Designing an antibody against a PepSY domain protein

The target is a PepSY domain-containing protein from Algoriphagus. The site centres on its last strand and the tail that follows, with a neighbouring patch formed by a tryptophan, a valine and an aspartate. The binder is an antibody Fv, with each chain numbered sequentially rather than by an antibody scheme.

Target sequence: MKTSIKLFTLILFTFLMACSSTDAEDPLDVFREIAYNSLTATEKSSLIGDWKEAEVGSWVDGYYLVSFATKDDSTLGPIRVVVDPVRGVVIEKLPRF

Starting design: VH: EVQLVESGGGLVQPGGSLRLSCAASGFTDDDTFIHWVRQAPGKGLEWVARILPDLDITNYADSVKGRFTISADTSKNTAYLQMNSLRAEDTAVYYCARPKGFESSYLLDYWGQGTLVTVSS VL: DIQMTQSPSSLSASVGDRVTITCRASQDIDYFLAWYQQKPGKAPKLLIYSASTLQSGVPSRFSGSGSGTDFTLTISSLQPEDFATYYCQQLLSTSRTFGQGTKVEIK

The structures, and every verdict on whether a swap helps, hurts or leaves binding alone, are computed rather than measured. At the start, the heavy chain mostly covers the target's strand from Val89 to Lys93, while the light chain reaches Trp59, Val60, Asp61, Arg80 and the tail. Each variant is compared with the working design, the best one so far.

1. Heavy-chain serine 104 to arginine and tyrosine 106 to valine, both in CDR-H3, give a variant that is more likely to bind, by the model. Ser104 has no steady contact, and arginine only grazes the target's Lys93. Valine trades the tyrosine's contact with target Leu94 for one with Glu92 and keeps Pro95, which heavy-chain Leu107 now also reaches. A smaller side chain may let the loop settle closer. Both swaps enter the working design.

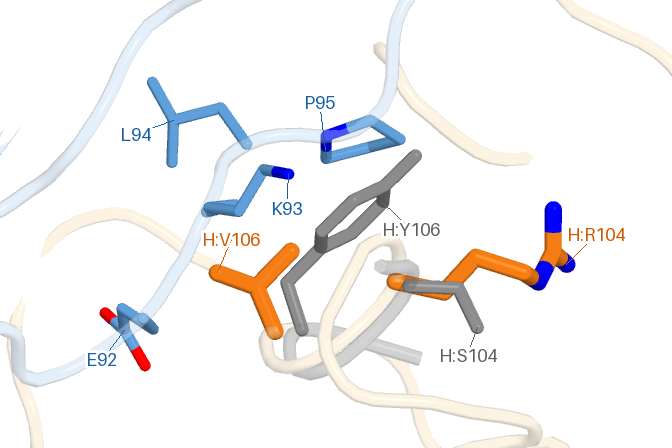
Heavy-chain tyrosine 106 to valine and serine 104 to arginine, with the old binder laid onto the new pose, old side chains in gray, new ones in orange and target Glu92, Lys93, Leu94 and Pro95 in blue. The close-ups each come from a single predicted structure, whose polar contacts are dashed; only those that persist from model to model count as bonds in the text.

2. Light-chain aspartate 28 to leucine and isoleucine 29 to arginine make the design far inferior by the score. Neither CDR-L1 residue has a steady target contact beforehand, and the variant cannot be placed reliably, so contacts offer no explanation. Position 29 commonly anchors this loop in the antibody core, where a charge would fit badly.

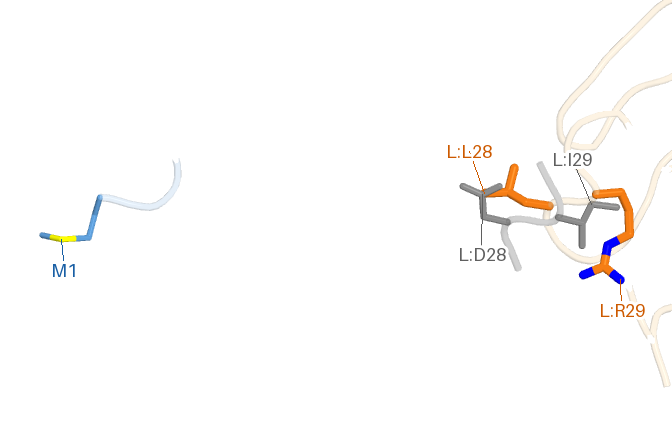
Light-chain aspartate 28 to leucine and isoleucine 29 to arginine, with target Met1.

3. With light-chain isoleucine 29 to tyrosine and tyrosine 49 to leucine, the design is much less likely to bind, by the model. The framework residue Tyr49 normally rests against the target's Pro95, but here no trustworthy pose emerges. Losing a ring beside the proline could be costly, as could crowding the CDR-L1 anchor.

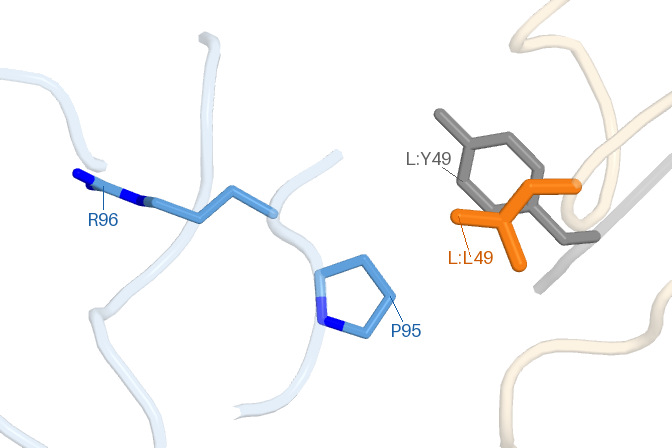
Light-chain tyrosine 49 to leucine, with target Pro95 and Arg96.

4. Light-chain tyrosine 31 to tryptophan and leucine 92 to glycine are far inferior by the score. In the working design, Tyr31 in CDR-L1 hydrogen-bonds to target Arg80 and leans on Phe97, while Leu92 in CDR-L3 covers Trp59 and Val60. The new pose is too uncertain to read, but tryptophan lacks the hydroxyl and glycine has no side chain to cover a hydrophobic patch.

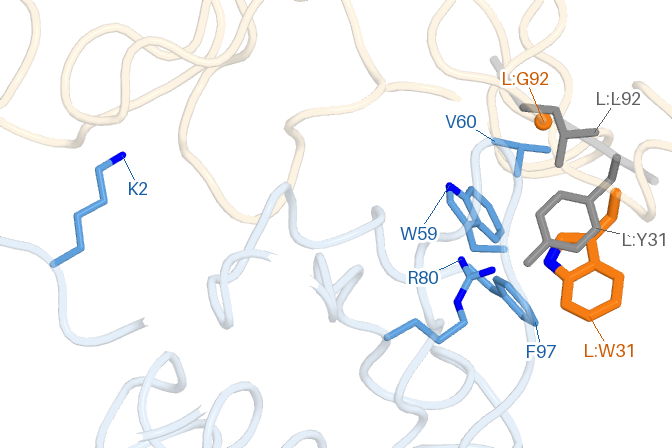
Light-chain tyrosine 31 to tryptophan and leucine 92 to glycine, with target Trp59, Val60, Arg80 and Phe97.

5. Swapping heavy-chain phenylalanine 102 to leucine and serine 105 to alanine leaves the design much less likely to bind, by the model. Phe102 lies along the target from Val90 to Lys93, and Ser105 touches Glu92 and hydrogen-bonds to the Lys93 backbone. The variant has no dependable pose. The lost ring or hydroxyl may matter for contact or for the shape of CDR-H3.

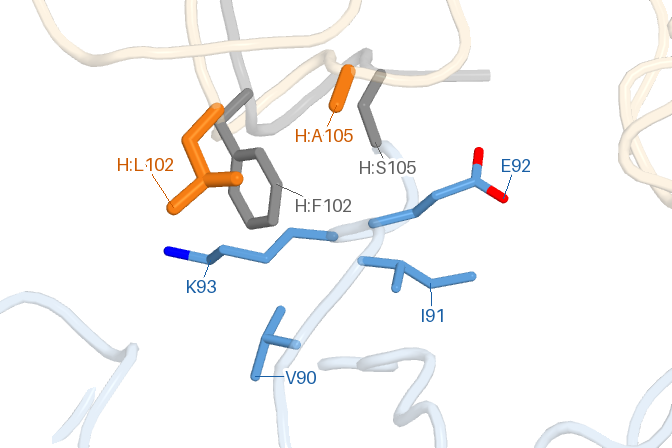
Heavy-chain phenylalanine 102 to leucine and serine 105 to alanine, with target Val90, Ile91, Glu92 and Lys93.

6. Light-chain phenylalanine 32 to leucine and serine 52 to lysine produce a variant that is far superior by the score. Leucine keeps target Trp59 and Leu94 and adds Pro95. In CDR-L2, lysine reaches Phe97, where serine had no steady contact. Light-chain Tyr31 also settles against Arg80, while heavy-chain Phe102 lets go of Val90, Ile91 and Glu92. A closer fit around the tail seems to outweigh that loss, and both swaps are kept.

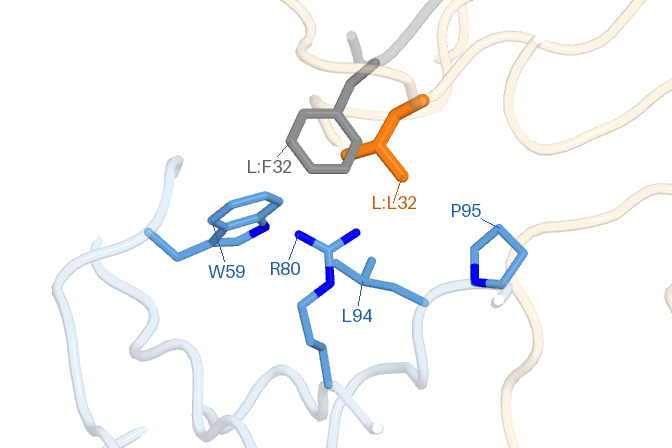
Light-chain phenylalanine 32 to leucine, with target Trp59, Arg80, Leu94 and Pro95.

7. Light-chain tyrosine 49 to histidine and serine 50 to glycine make the design less likely to bind, by the model. Histidine still meets target Pro95, but glycine gives up the serine's hydrogen bond to the Arg96 backbone and its contact with Phe97. Light-chain Leu32 and Lys52 lose Pro95 and Phe97 respectively, suggesting a looser hold on the tail. Heavy-chain Glu103 also comes near the target's like-charged Glu43.

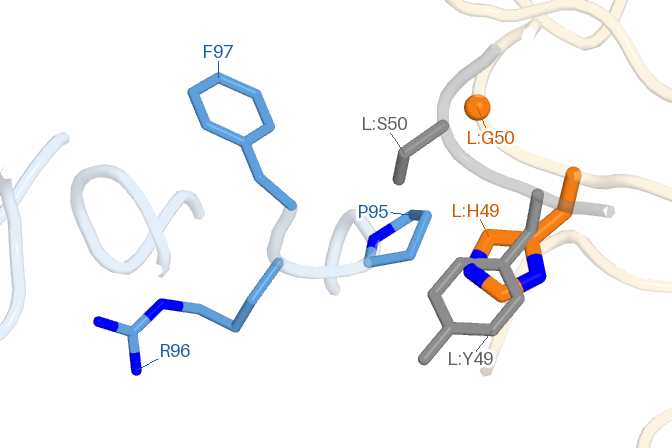
Light-chain tyrosine 49 to histidine and serine 50 to glycine, with target Pro95, Arg96 and Phe97.

8. The variant with heavy-chain isoleucine 57 to glutamine and light-chain tyrosine 31 to isoleucine is far inferior by the score. Ile57 in CDR-H2 sits against target Arg87, whereas glutamine only brushes it and the nearby strand. Isoleucine at 31 keeps Phe97 but loses both the hydrogen bond and the packing with Arg80. Light-chain Ser50 slips off the tail too, so the cost probably has several sources.

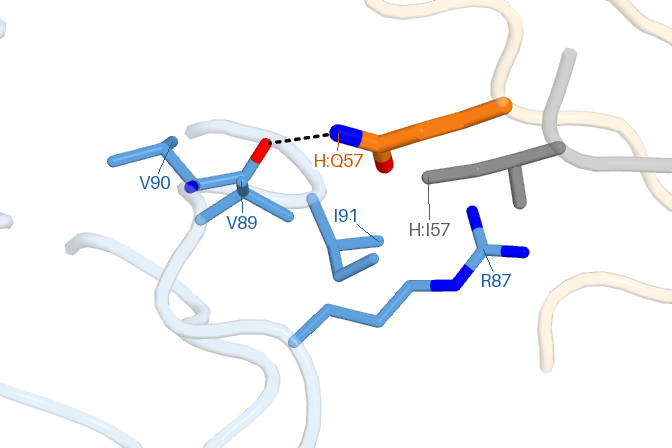
Heavy-chain isoleucine 57 to glutamine, with target Arg87, Val89, Val90 and Ile91.

9. Heavy-chain phenylalanine 33 to tryptophan and light-chain leucine 92 to phenylalanine are together superior by the score. In CDR-H1, tryptophan keeps the contact with target Ile91 and adds a hydrogen bond to its backbone, which phenylalanine's side chain cannot make. Phe92 covers Trp59 and Val60 as leucine did, perhaps with a broader face. Either could supply the gain, and both join the working design.

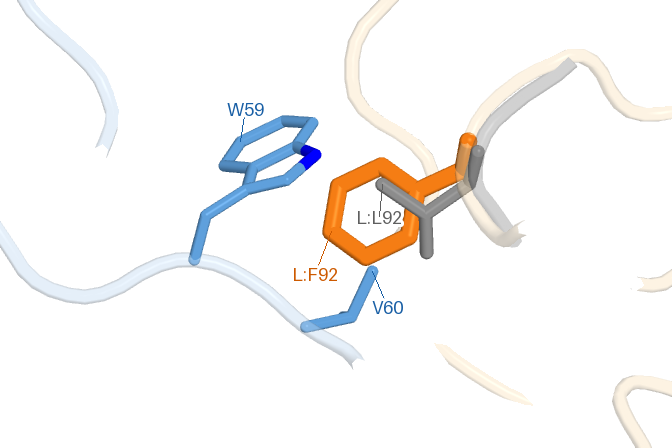
Light-chain leucine 92 to phenylalanine, with target Trp59 and Val60.

10. After heavy-chain arginine 104 to histidine and light-chain tyrosine 31 to glutamine, the design is less likely to bind, by the model. In the current working design, Arg104 lies against target Val90 and Ile91, hydrogen-bonds to the Val90 backbone and pairs its own backbone with that of Lys93. Histidine holds none of these. Glutamine loses Arg80 and only skims Phe97, which light-chain Lys52 also releases. New contacts from heavy-chain Phe102 and Ser105 apparently fail to compensate.

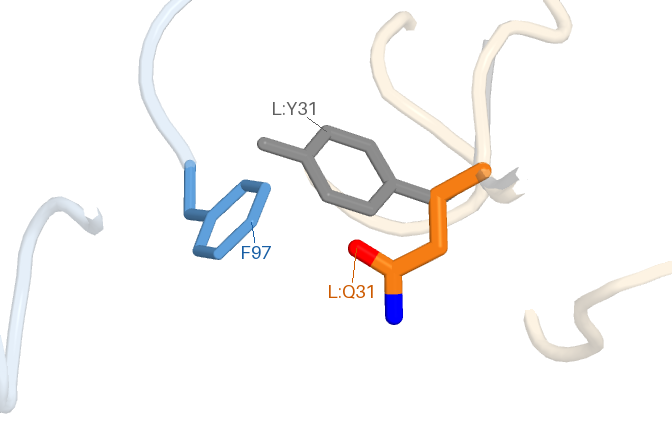
Light-chain tyrosine 31 to glutamine, with target Phe97 and the old binder laid onto the new pose.

11. Reverting heavy-chain arginine 104 to serine and light-chain lysine 52 to serine is inferior by the score. Ser104 makes only glancing contact with target Lys93, and Ser52 no longer holds Phe97. Heavy-chain Ser105 picks up Glu92 and a hydrogen bond to the Lys93 backbone, and Ile57 picks up Ile91. Even so, reach seems to count at one or both swapped positions.

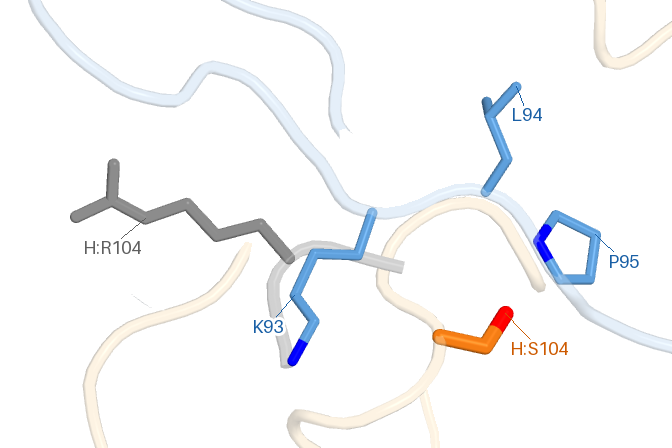
Heavy-chain arginine 104 to serine, with target Lys93, Leu94 and Pro95 and the old binder laid onto the new pose.

12. Light-chain serine 93 to arginine and arginine 96 to serine, both in CDR-L3, leave the design less likely to bind, by the model. Arg93 rests on target Val60, which serine hardly touched, but Ser96 abandons the salt bridge to Glu92. The positive charge has moved away from its acidic partner, a plausible reason for the drop.

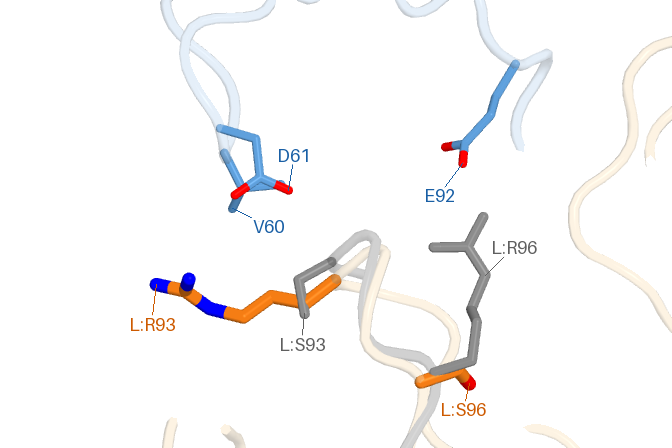
Light-chain serine 93 to arginine and arginine 96 to serine, with target Val60, Asp61 and Glu92.

13. Heavy-chain valine 106 to glutamate and leucine 107 to histidine are far inferior by the score. Glutamate keeps target Pro95 but loses Glu92, whose charge it shares, and histidine loses the leucine's contact with Pro95. Heavy-chain Arg104 forfeits both hydrogen bonds, despite gains by heavy-chain Phe102 and light-chain Tyr31. Polar side chains appear poorly suited to this spot beside the proline.

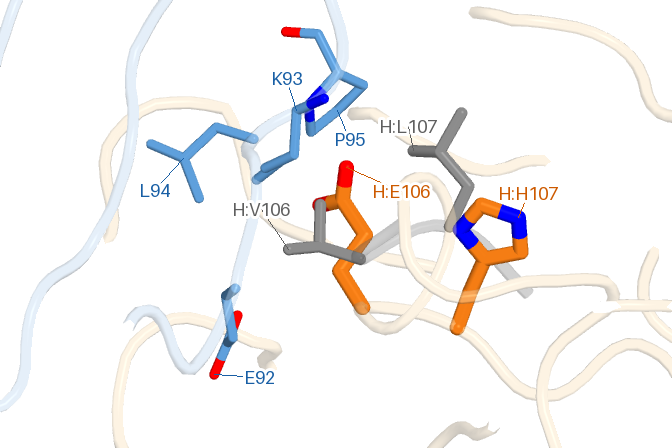
Heavy-chain valine 106 to glutamate and leucine 107 to histidine, with target Glu92, Lys93, Leu94 and Pro95.

14. With heavy-chain valine 106 to tyrosine and light-chain lysine 52 to serine, the design is much less likely to bind, by the model. Tyrosine touches more than valine does, spanning target Glu92 to Pro95 and hydrogen-bonding to Glu92. However, heavy-chain Arg104 loses both hydrogen bonds as Phe102 returns to the strand, and Ser52 drops Phe97. Variant 11 shares the swap at 52 and falls less, hinting that bulk at 106 upsets the loop.

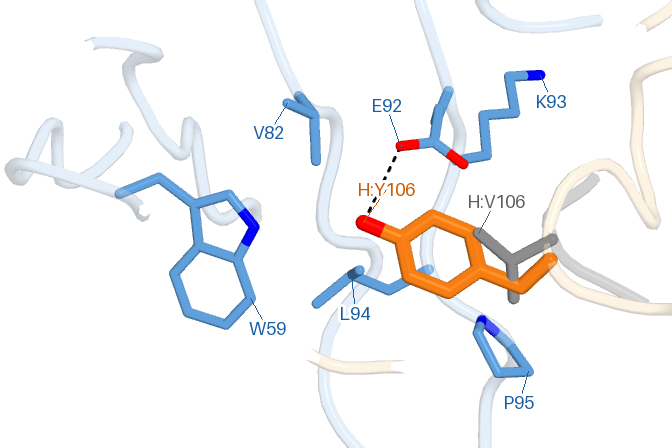
Heavy-chain valine 106 to tyrosine, with target Trp59, Glu92, Lys93, Leu94 and Pro95.

15. Heavy-chain arginine 104 to methionine and light-chain serine 93 to arginine yield a variant far inferior by the score. Methionine leaves the target's strand for Pro95, losing the arginine's hydrogen bonds. Arg93 gains Val60 and a salt bridge to Asp61, while light-chain Ser50 loses Phe97. Since methionine is also long, arginine's polar tip may matter as well as its reach at 104.

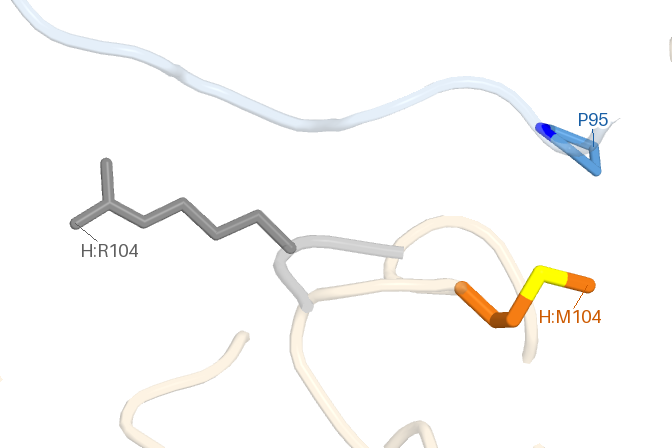
Heavy-chain arginine 104 to methionine, with target Pro95 and the old binder laid onto the new pose.

The best design overall is variant 9, which is far superior to the start by the score and has a confidently predicted interface. It carries heavy-chain Trp33, Arg104 and Val106 and light-chain Leu32, Lys52 and Phe92.

Final design: VH: EVQLVESGGGLVQPGGSLRLSCAASGFTDDDTWIHWVRQAPGKGLEWVARILPDLDITNYADSVKGRFTISADTSKNTAYLQMNSLRAEDTAVYYCARPKGFERSVLLDYWGQGTLVTVSS VL: DIQMTQSPSSLSASVGDRVTITCRASQDIDYLLAWYQQKPGKAPKLLIYSAKTLQSGVPSRFSGSGSGTDFTLTISSLQPEDFATYYCQQLFSTSRTFGQGTKVEIK

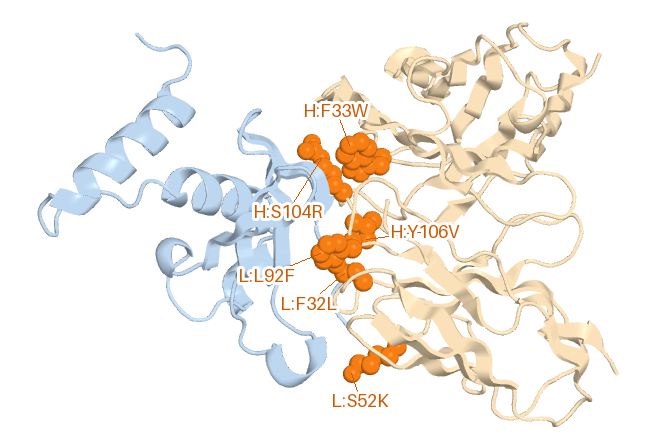
The final complex, with the target in pale blue, the binder in pale orange and side chains that differ from the start as orange spheres.

Because the swaps come in pairs, advice on any one position is an inference. Along the target's strand, the predictions favor side chains that both pack and hydrogen-bond to the backbone: heavy-chain Trp33 at Ile91 and Arg104 at Val90. The target's Glu92 takes positive partners, heavy-chain Arg50 and light-chain Arg96, while heavy-chain Leu55 and Ile57 lay nonpolar surfaces against Val89 and Arg87.

Around the target's Pro95, they favor modest aliphatic residues at heavy-chain 106 and 107 and light-chain 32, alongside light-chain Tyr49. The rest of the light chain supplies Ser50 for the Arg96 backbone, a long Lys52 for Phe97, Tyr31 and Asp30 for Arg80, a hydrophobic ring at 92 for Trp59 and Val60, and Thr94 to hydrogen-bond with Asp61.

The predictions argue against bulk or negative charge at heavy-chain 106, replacing heavy-chain Arg104 or light-chain Tyr31, stripping light-chain 50 or 92 to glycine, and disturbing light-chain Ile29, even though it makes no steady contact with the target.